# Nanobody substitutions against a DUF4468 domain-containing protein

The binder covers a surface made of a loop and a neighbouring helical stretch, where basic side chains mix with leucines and polar residues. The target is a DUF4468 domain-containing protein from Bacteroidota, and the binder is a 118-residue nanobody. All structures and binding effects here are computed, not measured.

Target: MIKYLAIFSLLVLPNLITAQEEEDPKKMFRDIVNVQVDRAKYSTPKAKPEPVVEDPKNKKKKKYVEEIPVEPEPDTLPPDMPAPAAEIIKRAQAWYVAPVPSKKFVKSNGSNSGKSVTCSATFIFKQKVLNPESECDGKIILDISIEAKEGKYRYTVKNIKHVATKPGMSGGDIYAIVPECGSMKINDRTWKLIKNESLKAGQIIVDDIKAFMKEEVPEKNDEW

Starting binder: QVQLQESGGGLVQAGGSLRLSCAASGYTFSDDEMGWYRQAPGKEREFVAAIADDDLTTYADSVKGRFTISRDNAKNTVYLQMNSLKPEDTAVYYCAANIDDEEFTIYWGQGTQVTVSS

A model of the two together, with the target as the first chain:
Amino acid sequence: MIKYLAIFSLLVLPNLITAQEEEDPKKMFRDIVNVQVDRAKYSTPKAKPEPVVEDPKNKKKKKYVEEIPVEPEPDTLPPDMPAPAAEIIKRAQAWYVAPVPSKKFVKSNGSNSGKSVTCSATFIFKQKVLNPESECDGKIILDISIEAKEGKYRYTVKNIKHVATKPGMSGGDIYAIVPECGSMKINDRTWKLIKNESLKAGQIIVDDIKAFMKEEVPEKNDEW
Amino acid sequence: QVQLQESGGGLVQAGGSLRLSCAASGYTFSDDEMGWYRQAPGKEREFVAAIADDDLTTYADSVKGRFTISRDNAKNTVYLQMNSLKPEDTAVYYCAANIDDEEFTIYWGQGTQVTVSS
Repeated sequence: MIKYLAIFSLLVLPNLITAQEEEDPKKMFRDIVNVQVDRAKYSTPKAKPEPVVEDPKNKKKKKYVEEIPVEPEPDTLPPDMPAPAAEIIKRAQAWYVAPVPSKKFVKSNGSNSGKSVTCSATFIFKQKVLNPESECDGKIILDISIEAKEGKYRYTVKNIKHVATKPGMSGGDIYAIVPECGSMKINDRTWKLIKNESLKAGQIIVDDIKAFMKEEVPEKNDEW
Repeated sequence: QVQLQESGGGLVQAGGSLRLSCAASGYTFSDDEMGWYRQAPGKEREFVAAIADDDLTTYADSVKGRFTISRDNAKNTVYLQMNSLKPEDTAVYYCAANIDDEEFTIYWGQGTQVTVSS
């Protein structure tokens, strides 16, 4: 009994080593996006007014903390600059918590760091079918990451899977030639539809990230 | 542009047979799903039979063993052979096509009346 378990485990090891093959760039949405910000907002320190002088009889200013603003000539500085990495990661973190336009998908399982945001996204999957036994309604699940660096970010949408509500009808990885449940349960026509809808879902996420990441996060209203 | 036209309906005695045909125009059958639905007076439209592009067939429980769906892509036609007909089979029968396009559009025929007398 133990001998068979050891032999079986050794036969499975080659398949487990394929983890690096799962990062096939053809099986994901991935690209780098440059981000610019207004240089005047991020690079020019502003001088503060000098503190109030305590001597009422002497109108001379007693001291200045810092009075010389560094105001560059407008024609000597570019109007835009690469966004600081801190700004880019702030936008990615805000993207995760922002409501999804038209509630097209749900974000969940978010994790963030000073350098990246990761989460899952879920789309409802429904199909009109003439054959009720072909019903594979459920969800499309995608893994998302946004990695920030100075002046740019990289988005990744990967591990795109179809999960049916009905037991035994899940297609699994949309890049597989054959659905996980088998071609007798999900025929080629339906599998093609699932793949196409999943790729549309991936593109919707990419477009949502790119649109959101173009703009600065609104400052919180700290006005009292 | 896509049109489906049913024929072969009519009045038949219980225990009899009818063969329905559905001819398509504006579209050539290939990678599509075809089917038959029916609607009795005062009831919702219900599934009868479907045939996939790989010729896999499925039937409602109420018609299994009595009805047979088939297709002839060369004639751009789908058929429903109905045997051992019962009064409960009385309905308007609709042909349907689920077209392999980006939308997987479902097109419906106008319907043909089948009446089964006791």

Numbering is sequential along each chain, without an antibody scheme. Each step modifies the template, the best design so far.

## 1. G35F + A50Y + D100Y

Binder Gly35 grazes target Leu130, Ala50 rests against target Asn131, and Asp100 forms a salt bridge with target Lys192. The mutant should bind far less avidly than the template. It cannot be placed reliably, possibly because the rings at 35 and 50 crowd the target loop.

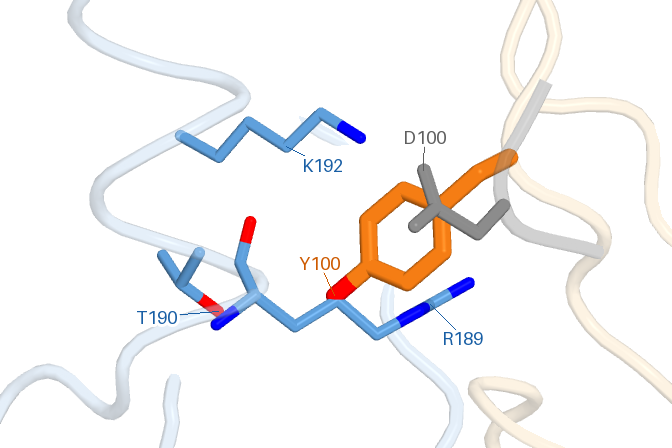
D100Y overlaid on the template's pose, with the old side chain gray, the new one orange, and target Arg189, Thr190 and Lys192 blue. In every panel, a dashed line is a polar contact in that particular model; the text goes by what most predictions agree on, which may be fewer bonds.

## 2. D32N + D100L

Binder Asp32 brushes target Arg189, while Asp100 pairs with target Lys192. Following these substitutions, the predicted complex is less stable. Its geometry is uncertain, but removing acids may weaken attraction to this basic patch.

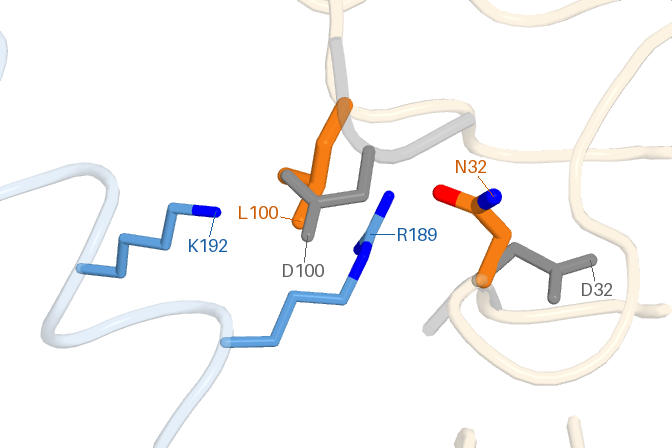
D32N and D100L overlaid on the template's pose, with target Arg189 and Lys192.

## 3. D100N + F104P

Binder Asp100 pairs with target Lys192, and Phe104 lies against target Arg189 and Leu193. The substitutions leave the modelled hold about as it was, and the template stays. Asn100 meets target Leu193, while Pro104 makes little contact. Binder Leu56 gains contact with target Asn187, and Thr58 loses packing against target Asn131. Gains and losses may cancel.

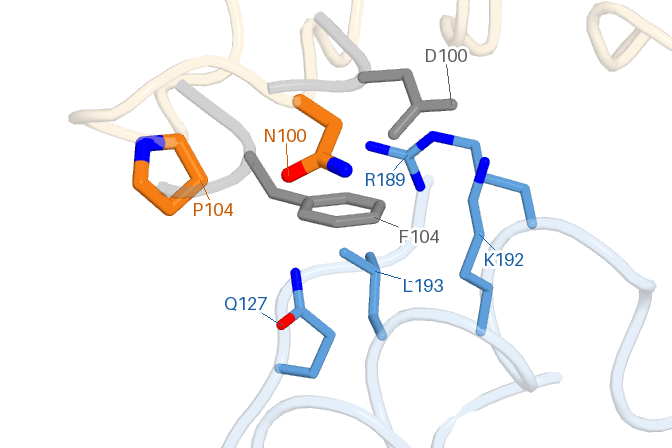
D100N and F104P with target Gln127, Arg189, Lys192 and Leu193.

## 4. F104E

The ring of binder Phe104 covers target Arg189 and Leu193. For this variant, predicted affinity declines, and no dependable pose emerges. Since step 3 tolerates losing the ring, the problem may be extra negative charge in an already acidic CDR3 loop.

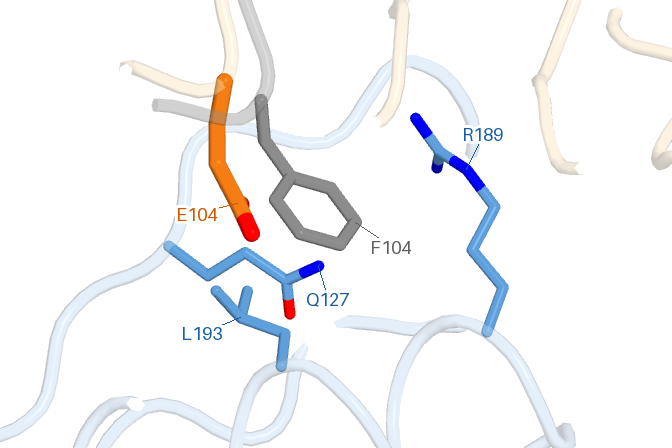
F104E overlaid on the template's pose, with target Gln127, Arg189 and Leu193.

## 5. E33L + A52T + D100E + F104M

Binder Glu33 hydrogen-bonds to the target's Leu130 backbone and pairs with its Arg189. Ala52 grazes target Asn187, while Asp100 and Phe104 face the helix. According to the prediction, the binder becomes far worse at holding the target. Its placement is unresolved. Leucine cannot make Glu33's polar contacts, one plausible cause.

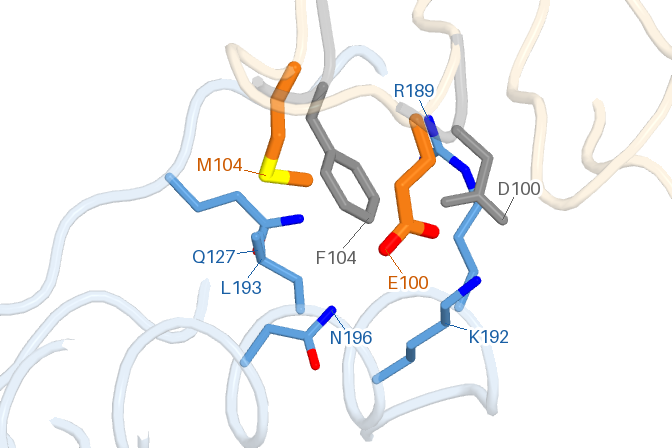
D100E and F104M overlaid on the template's pose, with target Arg189, Lys192 and Leu193.

## 6. M34L + D53Y + L56I

Binder Met34 and Asp53 just reach target Leu130 and Arg189, respectively, and Leu56 has no lasting contact. The model indicates improved binding, so this becomes the template. Tyr53 now lies against target Arg189, while Leu34 and Ile56 gain nothing. Aromatic rings suit arginine's flat, charged end, which may contribute, although no substitution is isolated.

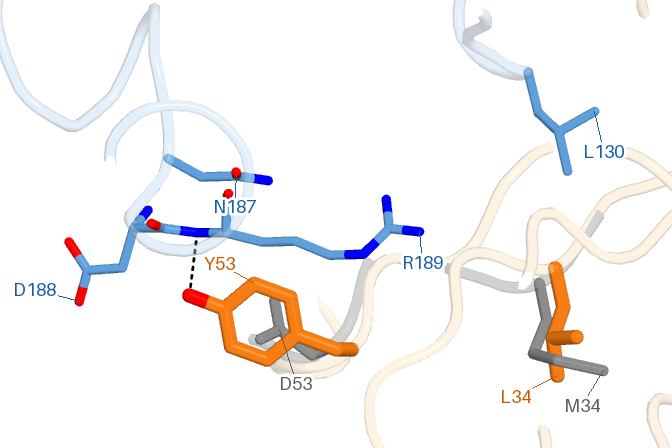
D53Y and M34L with target Leu130, Asn187, Asp188 and Arg189.

## 7. N98R

Binder Asn98, in CDR3, hydrogen-bonds to the target's Lys128 backbone and Arg189, and touches its Leu130. The mutant should bind about as the template does, and is not kept. Arg98 retains the loop contacts but loses the bonds to Arg189. Binder Asp31 and Asp100 gain salt bridges to that residue, perhaps compensating.

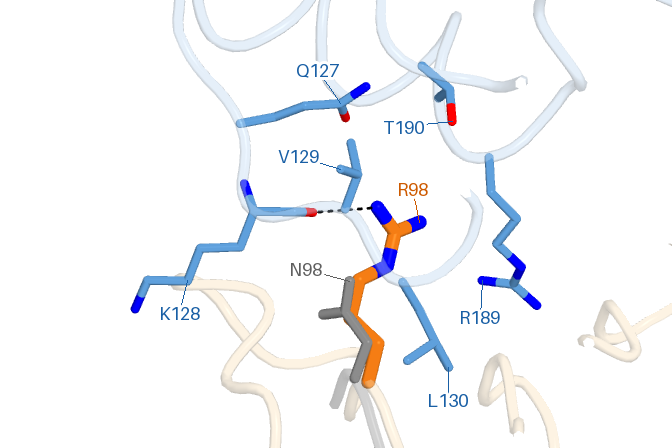
N98R with target Lys128, Leu130 and Arg189.

## 8. E33N + N98M

Binder Glu33 bonds to the target backbone at Leu130 and Asn131, and Asn98 does so at Lys128. The computed complex is now far less stable, with no reliable arrangement. Shortening residue 33 and making 98 nonpolar probably undermines these backbone bonds.

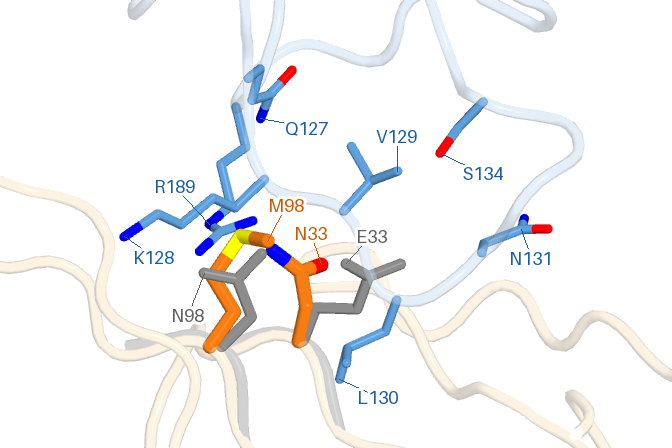
E33N and N98M overlaid on the template's pose, with target Lys128, Leu130, Asn131 and Arg189.

## 9. E33W + Y53H + T58R

Binder Glu33 holds the target loop's backbone, Tyr53 meets target Arg189, and Thr58 contacts target Asn131 and Glu133. The substitutions leave the predicted hold far looser. The new contacts are unknown, but bulky tryptophan and arginine may not fit against the loop.

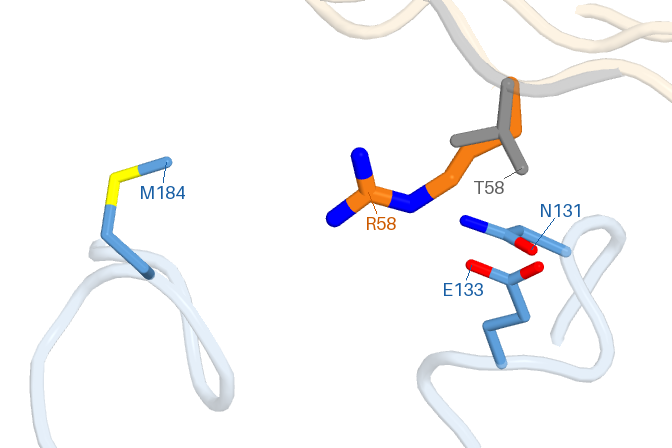
T58R overlaid on the template's pose, with target Asn131, Glu133 and Met184.

## 10. L34M + N98L + F104Y

Binder Leu34 skims target Leu130, Asn98 bonds to target Lys128 and Arg189, and Phe104 touches target Gln127, Arg189 and Leu193. Expected affinity declines. Leu98 still meets Leu130 but cannot form side-chain hydrogen bonds, and Tyr104 keeps only Leu193. Both losses may matter, as may binder Asp61 approaching the like-charged target Glu133.

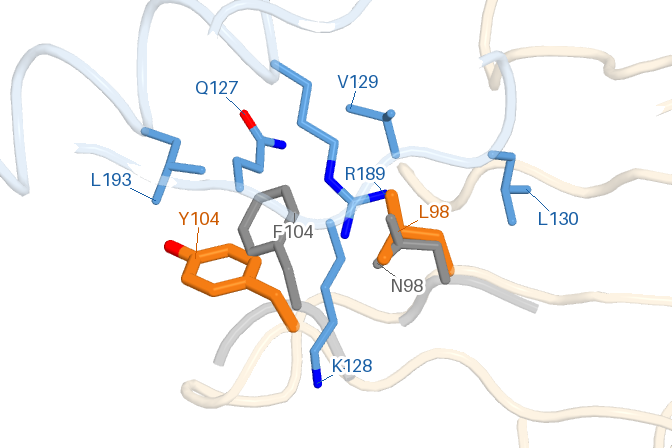
N98L and F104Y with target Lys128, Leu130, Arg189 and Leu193.

## 11. Y53W + N98L + F104G

Binder Tyr53, Asn98 and Phe104 all contact target Arg189, and Asn98 also bonds to the target's Lys128 backbone. The prediction makes this binder worse at holding the target. Trp53 and Gly104 make only glancing contact, while Leu98 packs without hydrogen bonds. Lost packing and bonding probably share the cost.

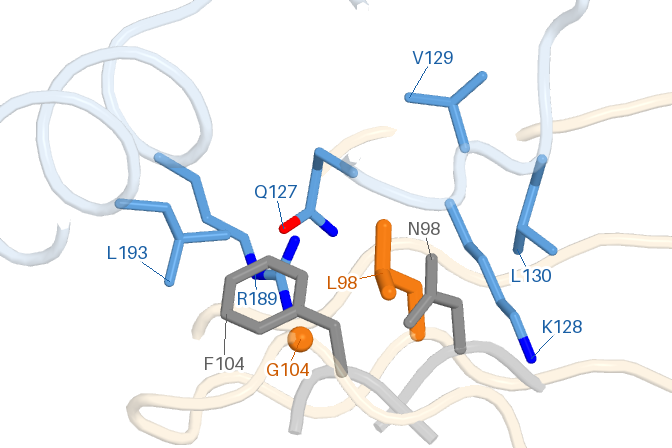
N98L and F104G with target Lys128, Leu130, Arg189 and Leu193.

## 12. T58G

Binder Thr58, in CDR2, hydrogen-bonds to target Asn131 and touches target Glu133. The model gives improved binding, and T58G joins the template. Gly58 hardly reaches Asn131, but binder Tyr37 and Ala50 now press against target Leu130. Removing the side chain may let the loop settle closer, outweighing the lost bond.

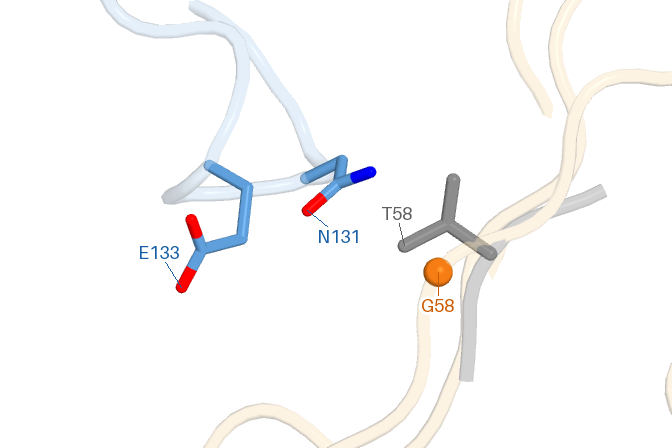
T58G with target Asn131 and Glu133.

## 13. N98R + D100Y

Binder Asn98 contacts target Lys128, Leu130 and Arg189, and Asp100 now rests on target Arg189. The mutant should bind more avidly and becomes the template. Arg98 keeps the Lys128 backbone bond and stretches along target Lys128, Val129 and Leu130. Tyr100 bonds to target Asn187 and covers Arg189 and Leu193, while binder Asp31 gains a salt bridge to Arg189. Since N98R alone is neutral in step 7, the gain may depend on Tyr100 or the Gly58 background.

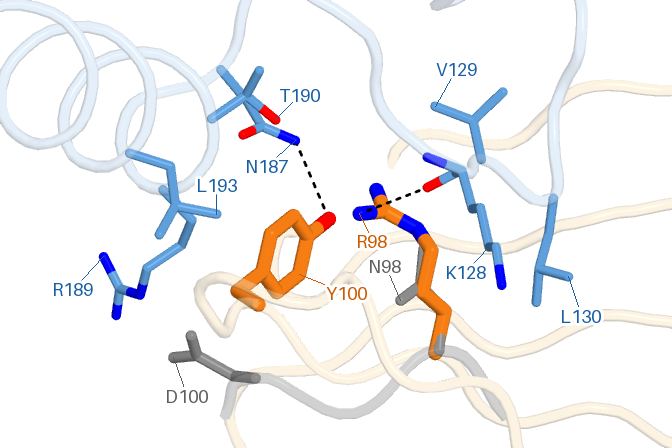
N98R and D100Y with target Lys128, Val129, Leu130, Asn187, Arg189 and Leu193.

## 14. R98L + Y100D

Binder Arg98 lines the target loop, and Tyr100 contacts target Asn187, Arg189 and Leu193. Following the substitutions, the modelled complex is less stable. Leu98 lacks the backbone bond, and Asp100 offers only a salt bridge to target Arg189, apparently too little to replace the lost contacts.

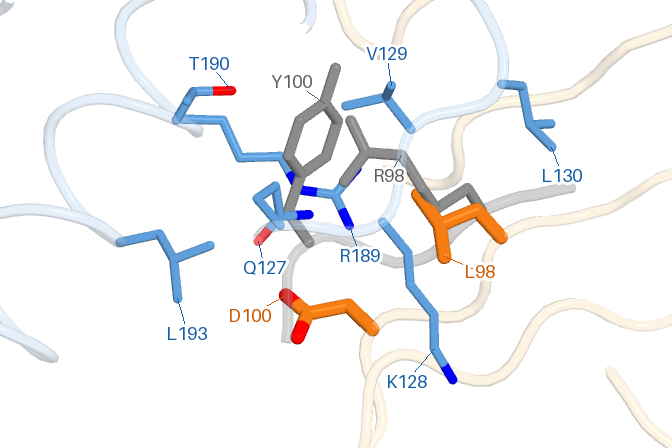
R98L and Y100D with target Lys128, Leu130, Arg189 and Leu193.

## 15. T28D + D101Q + E103Q + F104E

Binder Thr28 and Glu103 have no persistent contacts, Asp101 grazes target Leu193, and Phe104 touches target Gln127, Lys128 and Leu193. Predicted affinity improves, and all four substitutions enter the template. Gln101 bonds to the target backbone at Arg189, and Gln103 at Lys126 and Lys128. Both touch target Leu193. Glu104's backbone bonds to target Lys128, while Asp28 stays uninvolved. Neutralizing two acids may let CDR3 rearrange and accept the glutamate disfavored in step 4.

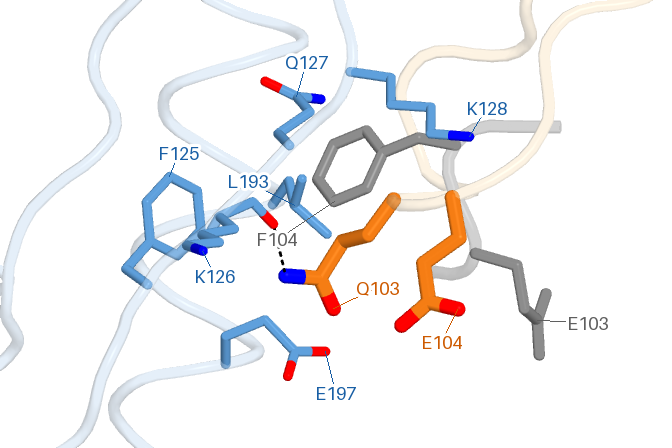
E103Q and F104E with target Lys126, Lys128, Leu193 and Glu197.

## 16. A52F + R98K

Binder Ala52 brushes target Asn187, and Arg98 bonds to the target's Lys128 backbone. The model shows greatly impaired binding. Phe52 adds no contact, Lys98 loses the backbone bond and target Val129, and binder Glu33 and Ala50 lose loop contacts. Charge alone may be insufficient at 98, or the new ring may displace the loop.

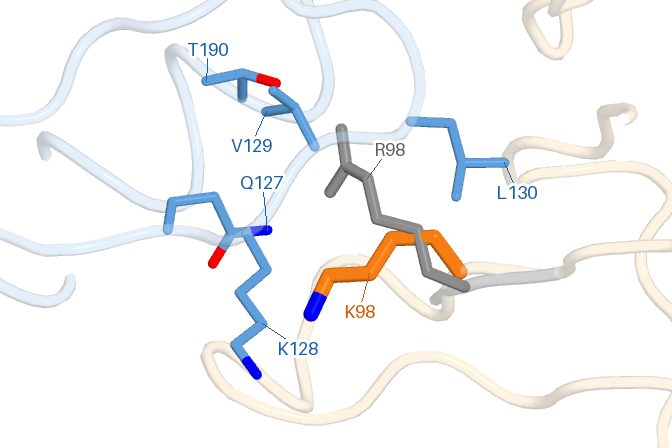
R98K with target Lys128, Val129 and Leu130.

## What the predictions favor

The best design comes from step 15 and is predicted to bind far better than the start, with a confidently modelled interface. It carries T28D + M34L + D53Y + L56I + T58G + N98R + D100Y + D101Q + E103Q + F104E.

Final binder: QVQLQESGGGLVQAGGSLRLSCAASGYDFSDDELGWYRQAPGKEREFVAAIAYDDITGYADSVKGRFTISRDNAKNTVYLQMNSLKPEDTAVYYCAARIYQEQETIYWGQGTQVTVSS

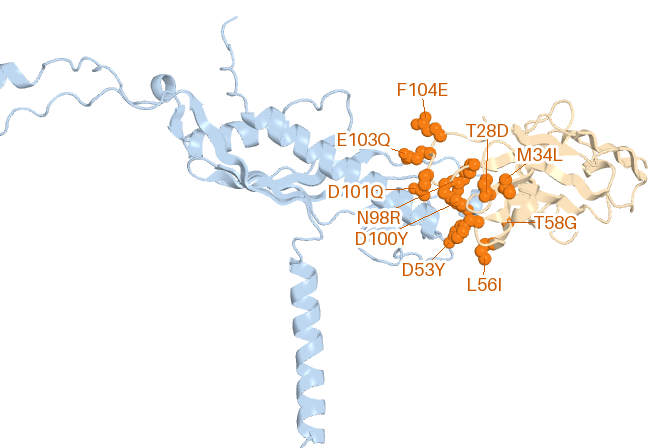
The final complex, with the target pale blue, the binder pale orange, and side chains that differ from the start as orange spheres.

The predictions favor a binder that surrounds target Leu130 and hydrogen-bonds to the backbone of its loop. Binder Glu33, Tyr37 and Arg98 supply the bonds, while Phe47, Ala50, Ala96 and Ile106 provide nonpolar packing. Glycine at 58 appears to make room.

Around target Arg189, the favored binder combines Asp31 with tyrosines at 53 and 100. Neutral, polar glutamines at 101 and 103 cover target Leu193 and reach more backbone, although their individual contributions are untested.

The predictions argue against replacing binder Glu33, placing leucine, methionine or lysine at 98, and adding bulk at 35, 50, 52 or 58. These warnings come from combined substitutions, and position 104 shows that the same side chain can fare differently as its neighbours change.